A minibinder for ribosomal protein L25, substitution by substitution

The target is 50S ribosomal protein L25 from Buchnera aphidicola: MLKIDVLEKNRSGTNFSRNLRIKSKLPAIIYGNKQKNISIILDHDFIFNIHLQDQFYKNNLILMLNTMKYFVKVQSIHYHVFKPKLLHVDFILVDK

The starting design is a three-helix minibinder of 64 residues: MELPEPLQAIIDQFTTPEALREYLRHAEREIRRYEKGGGKDALYARFFRALYAYALQRLEEMEQ

Predicted starting complex, target first:
Amino acid sequence: MLKIDVLEKNRSGTNFSRNLRIKSKLPAIIYGNKQKNISIILDHDFIFNIHLQDQFYKNNLILMLNTMKYFVKVQSIHYHVFKPKLLHVDFILVDK
Amino acid sequence: MELPEPLQAIIDQFTTPEALREYLRHAEREIRRYEKGGGKDALYARFFRALYAYALQRLEEMEQ
């Protein structure tokens, strides 16, 4: 099961990237939380490298946000039509 | 079908042979651009090769 380190999008500015070096940001949302959706930031190049693997789509993924773990599946991906660039990823929470 | 559905969707928006041919030319240029490099370039070339193959299949289906 893939584990992916992520950042919360609305943390206090840039000072919360201390353990993650994200050079190219890819916005994403985790849906299915009872309270509200969770906005996160992914490393674009990391995701681009793994998103061509079948397990990225077929298996549950673990998103690591600080000390929290979210078990998710990829729900949708939005691509740039012409560039090798992901624009947005939607995840849906799955329960164990 | 080898290509994941989100990548198929990039190509499925092209609904005419002319649009698919234009995309095929674009993808071929991007493959040429990246195919000799390593690292991210190799990944980008692989990405466009997969889209090229799917787009070619779709074009052939349209012209049968």

The site combines a helical stretch of the target, bearing Phe48, His51, Leu52 and Tyr57, with a strand from Val74 to Tyr79 and the following loop through Pro84. At the start, the binder's first helix lies against target Tyr79, its second meets Phe82, and its third covers Phe48, Leu52 and Pro84. All structures and effects described here come from computational prediction, not from measurement.

The predicted effect of changing binder isoleucine 10 to glycine is much stronger binding. Ile10, in the first helix, rests on target Tyr79, whereas glycine only grazes Tyr79 and Val81. Binder Leu7, however, now reaches target His51 and Ile77, and its backbone hydrogen-bonds to Tyr79. Removing the side chain seems to let the helix settle more snugly against the strand. This becomes the best design so far.

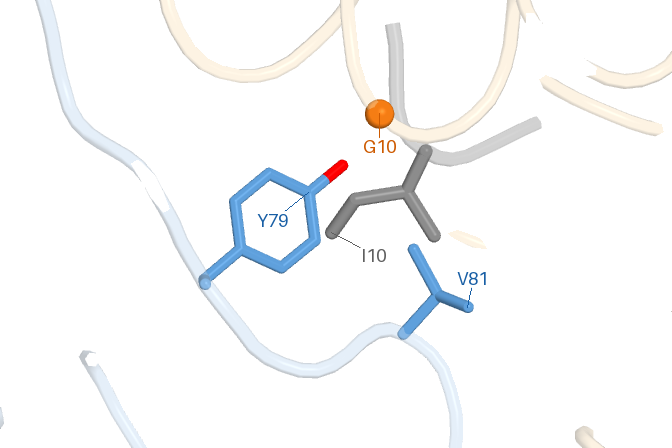
Isoleucine 10 to glycine near target Tyr79 and Val81, with old side chains gray, new ones orange and target residues blue. Each close-up shows one of several predicted models, with close polar atoms joined by dashes; only those that persist from model to model count as bonds in the text.

All told, the glutamate 2 to serine variant is predicted to bind about as well as the best design so far. Neither residue makes steady contact from the binder's N-terminal loop, which may explain the indifference. Binder Phe14 picks up target Phe82 without evident benefit, and Glu2 stays.

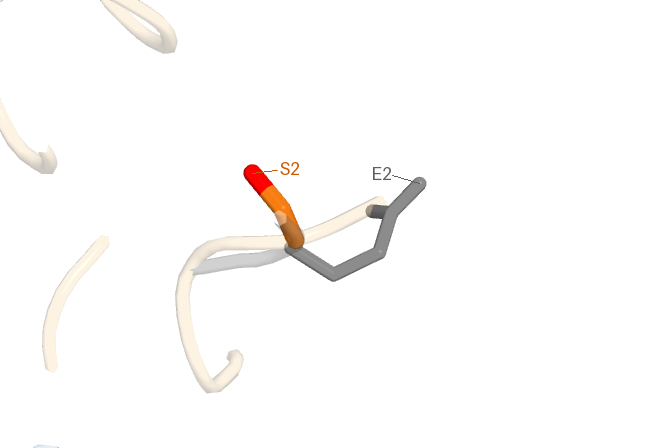
Glutamate 2 to serine, with no target residue near enough to draw.

Changing proline 4 to asparagine and lysine 40 to glutamate renders the binder less potent in the prediction. Asn4 keeps the proline's contact with target Tyr57 and adds a hydrogen bond to Asp54. In the third helix, though, Lys40's salt bridge with target Asp45 gives way to a pair of nearby negative charges. That repulsion is a plausible cause, although the substitutions are not tested apart. Both are dropped.

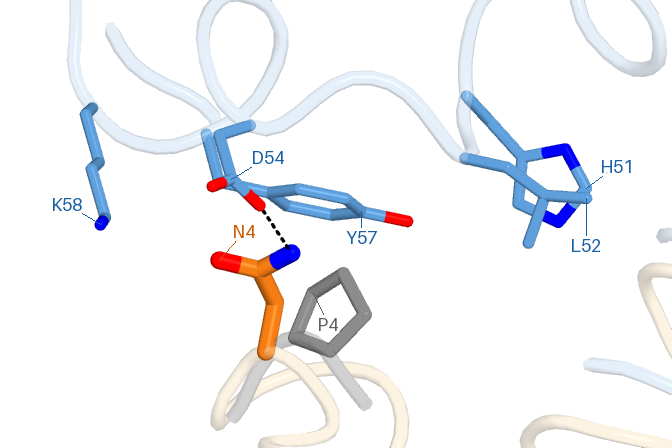
Proline 4 to asparagine, with target residues including Asp54 and Tyr57.

The expected effect of proline 4 to glutamate, leucine 7 to glutamate and leucine 51 to phenylalanine is far weaker binding. Originally, Pro4 touches target Tyr57, Leu7 nestles among His51, Tyr57, Ile77 and Tyr79, and Leu51 meets Tyr79 from the third helix. The variant cannot be placed reliably, so its contacts are unknown. Burying a charge at position 7 could be costly, but any of the three may contribute, and none is kept.

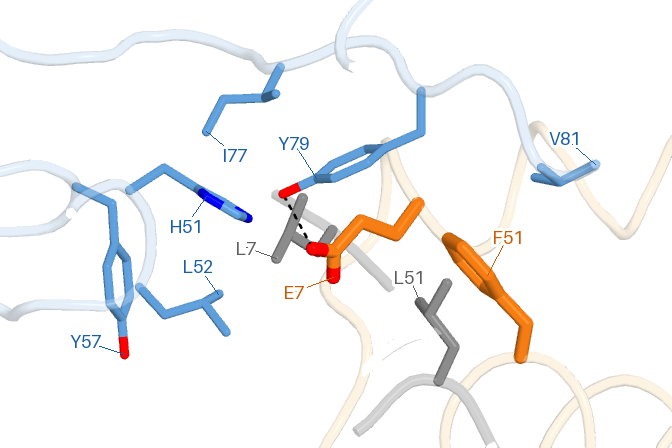
Leucine 7 to glutamate and leucine 51 to phenylalanine, near target His51, Ile77 and Tyr79.

The variant with histidine 26 to leucine, tyrosine 44 to isoleucine and phenylalanine 48 to tryptophan is expected to bind more weakly. Leu26, in the second helix, still touches target Phe82 but cannot make the histidine's hydrogen bond to its backbone. Ile44 keeps the tyrosine's partners, target Phe48 and Pro84, while Trp48 holds Phe82 and Lys83 but loses Pro84. Either loss could matter, and the variant is set aside.

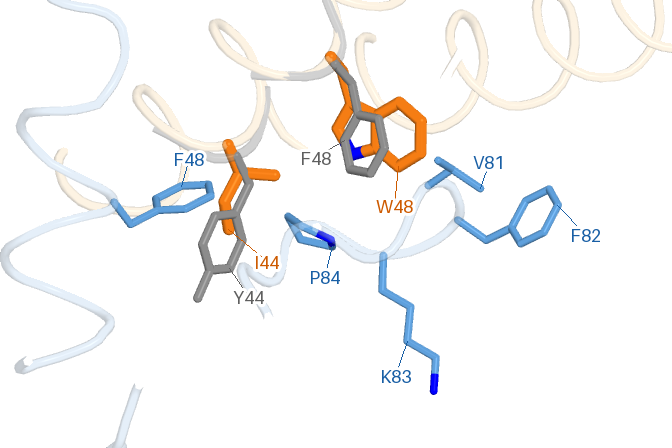
Phenylalanine 48 to tryptophan and tyrosine 44 to isoleucine, near target Phe48, Phe82, Lys83 and Pro84.

Together, alanine 9 to proline, glutamate 18 to lysine and tyrosine 52 to histidine render the binder more potent, as modelled. These positions, one in each helix, make no steady target contact before or after, so contacts do not explain the gain. The binder's own shape or charge may be involved. All three enter the best design so far.

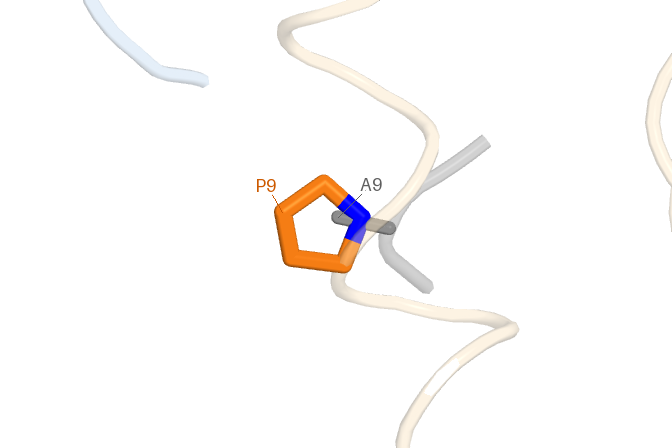
Alanine 9 to proline, with no target residue within drawing range.

The computed effect of isoleucine 11 to tryptophan is that binding gets much weaker. Ile11 lightly brushes target Tyr79 and Val81, while tryptophan finds no steady partner. Binder Leu7 also loses target His51, and binder Leu51 shifts from Tyr79 to Val81. The large ring apparently disturbs how its neighbors sit, so Ile11 stays.

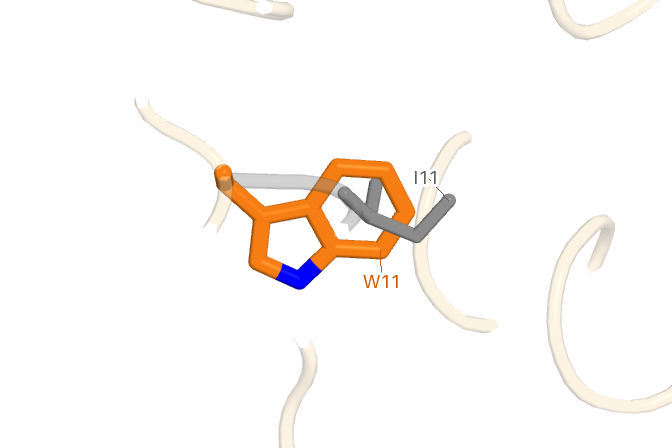
Isoleucine 11 to tryptophan, with the old binder laid onto the new pose and no target residue close enough to show.

All told, the variant with tyrosine 23 to glutamate and phenylalanine 48 to tyrosine is predicted to bind far more weakly. Binder Tyr23 normally lies against target Val81 and Phe82 and hydrogen-bonds to the Val81 backbone, while binder Phe48 covers Phe82, Lys83 and Pro84. No dependable arrangement emerges for the variant. Both substitutions add polarity against a largely nonpolar loop, which may be the trouble, and neither is kept.

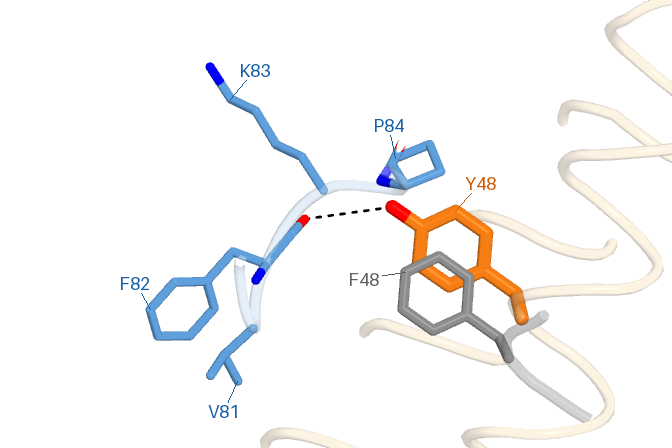
Phenylalanine 48 to tyrosine beside target Val81, Phe82, Lys83 and Pro84.

Changing tyrosine 44 to tryptophan leaves the binder's predicted potency about the same. Both rings lie against target Phe48 and Pro84, suggesting that this third-helix position has room for extra bulk but gains nothing from it. Tyr44 stays.

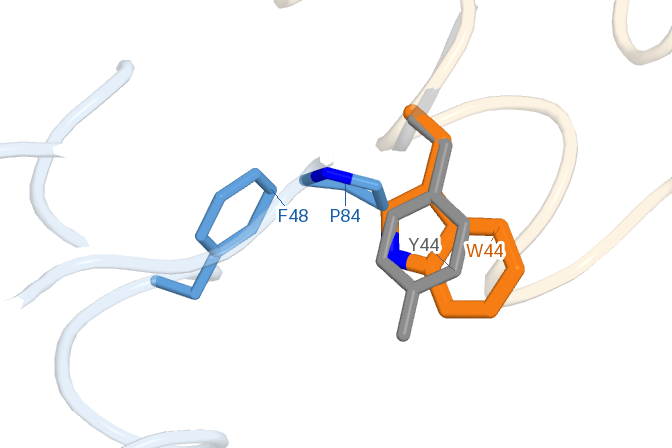
Tyrosine 44 to tryptophan beside target Phe48 and Pro84.

The predicted effect of aspartate 41 to glutamate and alanine 50 to leucine is stronger binding. Both sit in the third helix, and position 41 has no steady target contact either way. Leu50 just reaches target Leu52, which alanine does not, and binder Leu43 now touches that leucine too. Better nonpolar cover of Leu52 may account for the gain, though neither substitution is tested alone. Both join the best design so far.

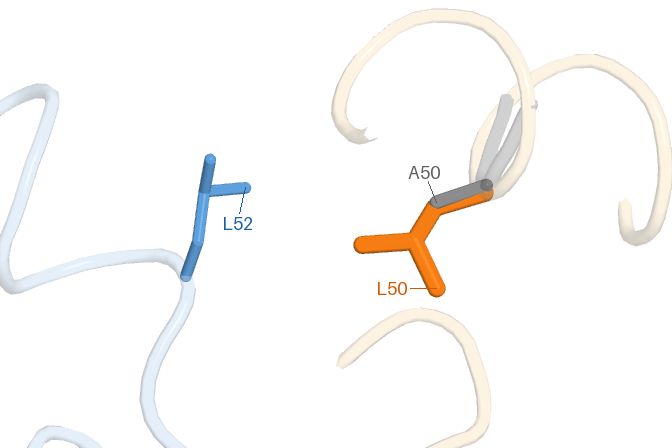
Alanine 50 to leucine near target Leu52.

The variant with leucine 7 to isoleucine and leucine 51 to tyrosine is expected to bind much more weakly. Ile7 keeps target Ile77, Tyr79 and the backbone hydrogen bond but misses His51. Tyr51 touches target Tyr79 as leucine does, yet nearby binder Phe47 loses His51 and Leu43 loses Leu52. The hold on the target's helical stretch seems to loosen, and the pair is dropped.

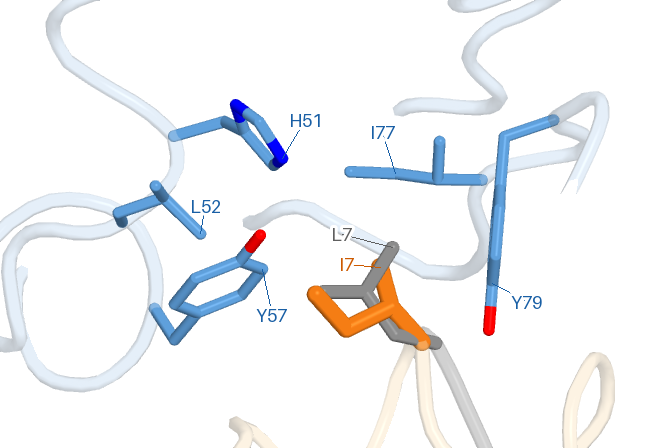
Leucine 7 to isoleucine, with target residues including His51, Ile77 and Tyr79.

Isoleucine 11 to glutamate, leucine 43 to valine and leucine 51 to valine together render the binder far less potent in the prediction. Glu11 gives up the light touch on target Tyr79 and Val81. The shorter Val43 keeps target Phe48 but loses Asn49 and Leu52, while Val51 still meets Tyr79. Binder Gln8 gains backbone hydrogen bonds to Ile77 and Tyr79 as Pro6 leaves Val74, Gln75 and Ser76, suggesting that the segment slips along the target strand. None is kept.

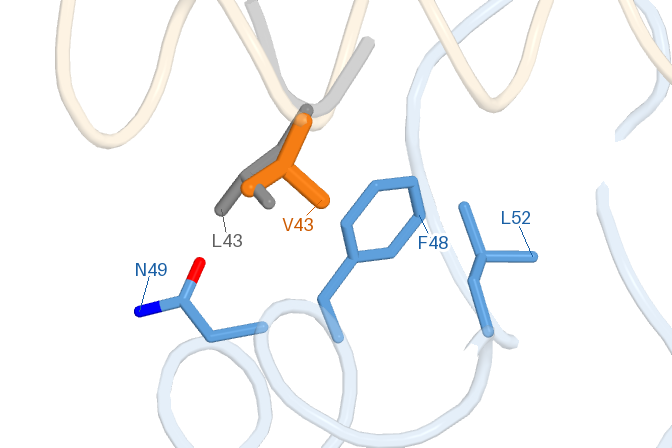
Leucine 43 to valine near target Phe48, Asn49 and Leu52.

The modelled effect of leucine 7 to glutamine, arginine 46 to alanine and leucine 51 to methionine is much weaker binding. Polar Gln7 leaves the leucine's niche and only skims target Gln75, Ser76 and Ile77, and the backbone hydrogen bonds from binder positions 6 and 7 disappear. Ala46 loses the arginine's hydrogen bond to the target Leu52 backbone and most of its packing there. Met51 adds Val81 to its Tyr79 contact, evidently too little to compensate. The variant is discarded.

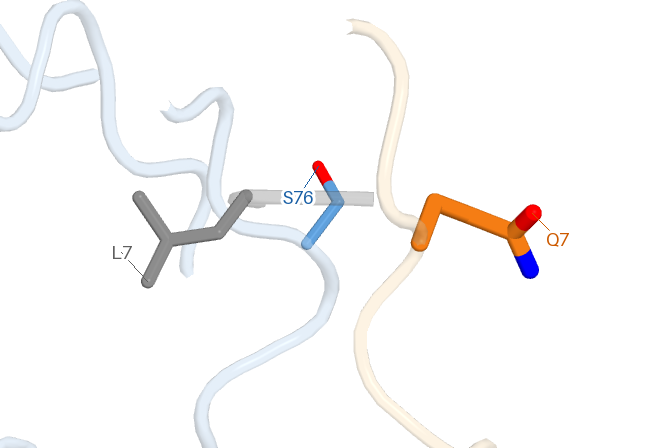
Leucine 7 to glutamine near target Ser76, with the old binder laid onto the new pose.

All told, the variant with only leucine 7 to isoleucine is predicted to bind more weakly. Again target Ile77, Tyr79 and the backbone hydrogen bond remain while His51 is lost. Isoleucine is equally nonpolar but branches nearer the backbone, so shape appears to matter here. The drop is smaller than when tyrosine 51 accompanies it, implying that the tyrosine carries its own cost. Leu7 stays.

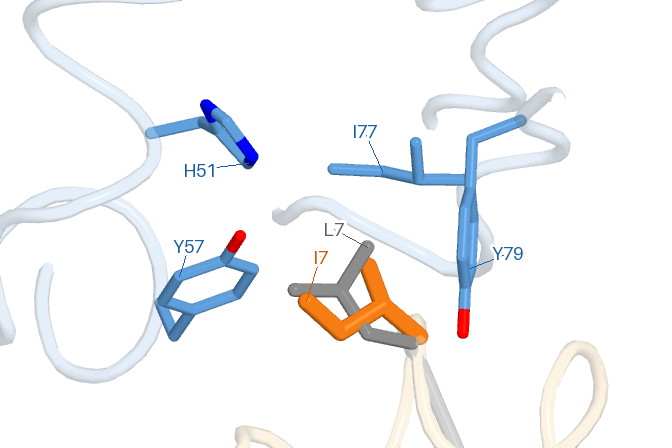
Leucine 7 to isoleucine near target His51, Tyr57, Ile77 and Tyr79.

Proline 4 to isoleucine, isoleucine 11 to phenylalanine and tyrosine 44 to isoleucine render the binder much less potent, as modelled. Ile4 retains target Tyr57, Ile44 retains Phe48 and Pro84, and Phe11 leans on Val81 but no longer brushes Tyr79. Binder Met1 loses target Leu52 and Asp54, and Pro6 loses Val74. A large ring at position 11 may again displace the N-terminal segment, though the blame cannot be divided. None is kept.

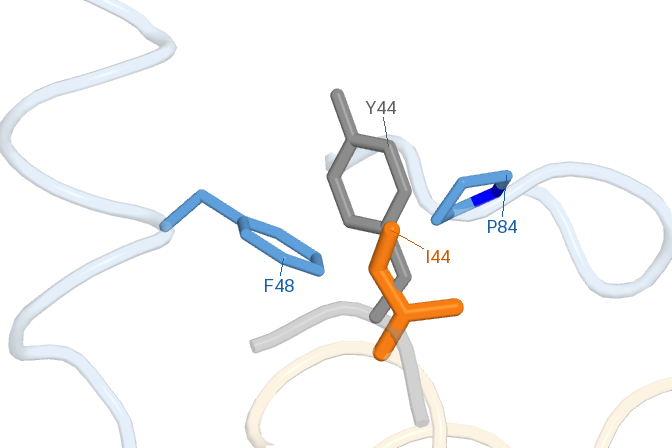
Tyrosine 44 to isoleucine beside target Phe48 and Pro84.

The expected effect of tyrosine 44 to methionine is that binding gets neither stronger nor weaker. Methionine covers the same target residues, Phe48 and Pro84, so a sizeable nonpolar surface seems sufficient, aromatic or not. The design keeps Tyr44.

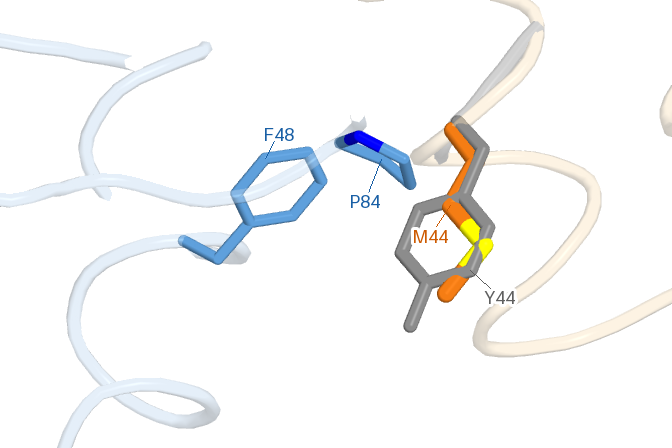
Tyrosine 44 to methionine beside target Phe48 and Pro84.

The variant with methionine 1 to tyrosine and leucine 51 to isoleucine is expected to bind more weakly. Flexible Met1 lies against target Leu52 and Asp54, where tyrosine makes no steady contact. Ile51 still touches target Tyr79, so the loss at the chain's tip is the visible suspect, although the change of shape at 51 could also count. Both are dropped.

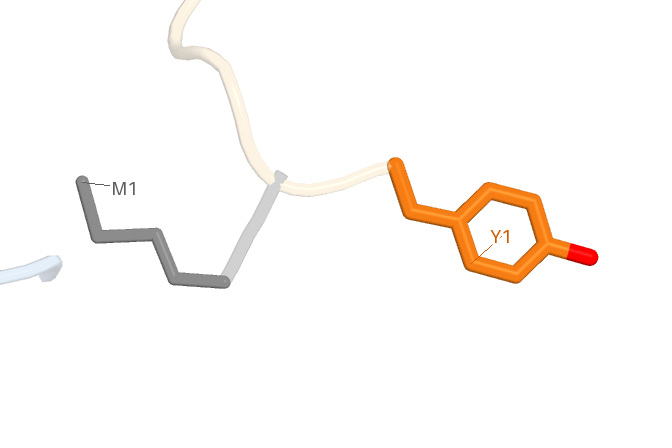
Methionine 1 to tyrosine, with the old binder laid onto the new pose and no target residue near enough to draw.

Proline 6 to glutamine, leucine 7 to alanine and isoleucine 11 to valine render the binder less potent in the prediction. Gln6 keeps most of the proline's contacts, including the backbone hydrogen bond with target Ile77, but loses Ser76. Ala7 holds only Tyr79, without its hydrogen bond, and Val11 falls short of the target. Binder Tyr23 also leaves target Val81. New contacts from binder Leu3 and Gln8 apparently do not make up for these losses, and the variant is not kept.

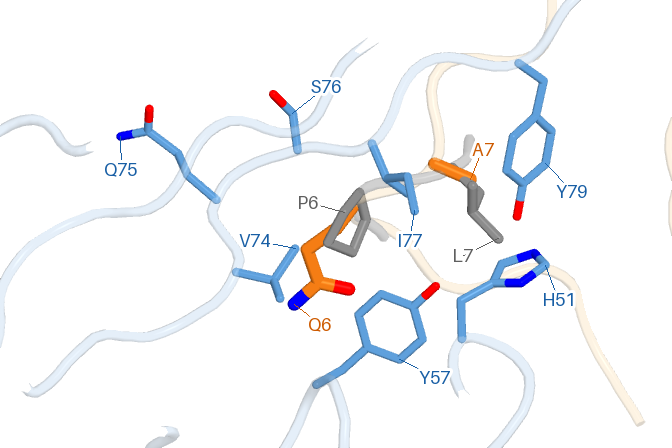
Proline 6 to glutamine and leucine 7 to alanine, near target His51, Tyr57 and the strand from Val74 to Tyr79.

The best design overall carries Pro9, Gly10, Lys18, Glu41, Leu50 and His52, and is predicted, with a confidently modelled interface, to bind far more strongly than the start: MELPEPLQPGIDQFTTPKALREYLRHAEREIRRYEKGGGKEALYARFFRLLHAYALQRLEEMEQ

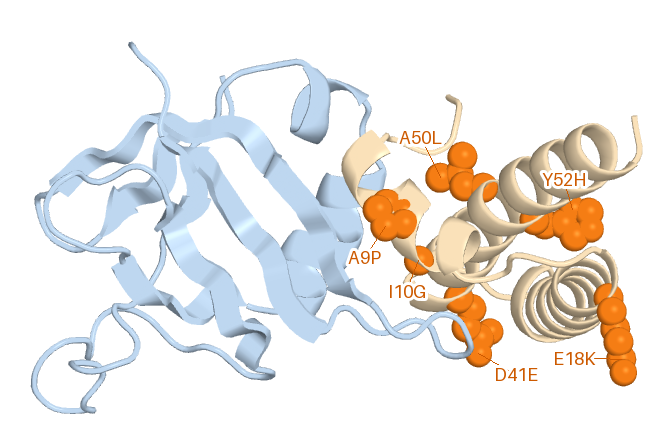
The final complex, with the target pale blue, the binder pale orange and side chains that differ from the start as orange spheres.

Against this target, the predictions favor a binder that lies close along the strand, with glycine at position 10 and backbone hydrogen bonds from positions 6 and 7 to target Ile77 and Tyr79. Leucine suits position 7, where it also reaches target His51. Over target Phe48 and Leu52, the favored design places nonpolar Leu43 and Phe47, with Leu50 at the edge, Arg46 bonding to the Leu52 backbone and Leu51 against Tyr79. On the loop from Val81 to Pro84, it uses binder Tyr23 and His26 for packing and hydrogen bonds, and binder Phe48 for nonpolar cover. Position 44 accepts tyrosine, tryptophan or methionine.

The predictions most clearly disfavor isoleucine at binder position 7 and tryptophan at 11. With less certainty, since these changes come in groups, they also argue against polar or small residues at 7, replacing Leu51, shortening Leu43, removing the hydrogen-bonding side chains at 23, 26 and 46, and putting a negative charge at 40, opposite target Asp45.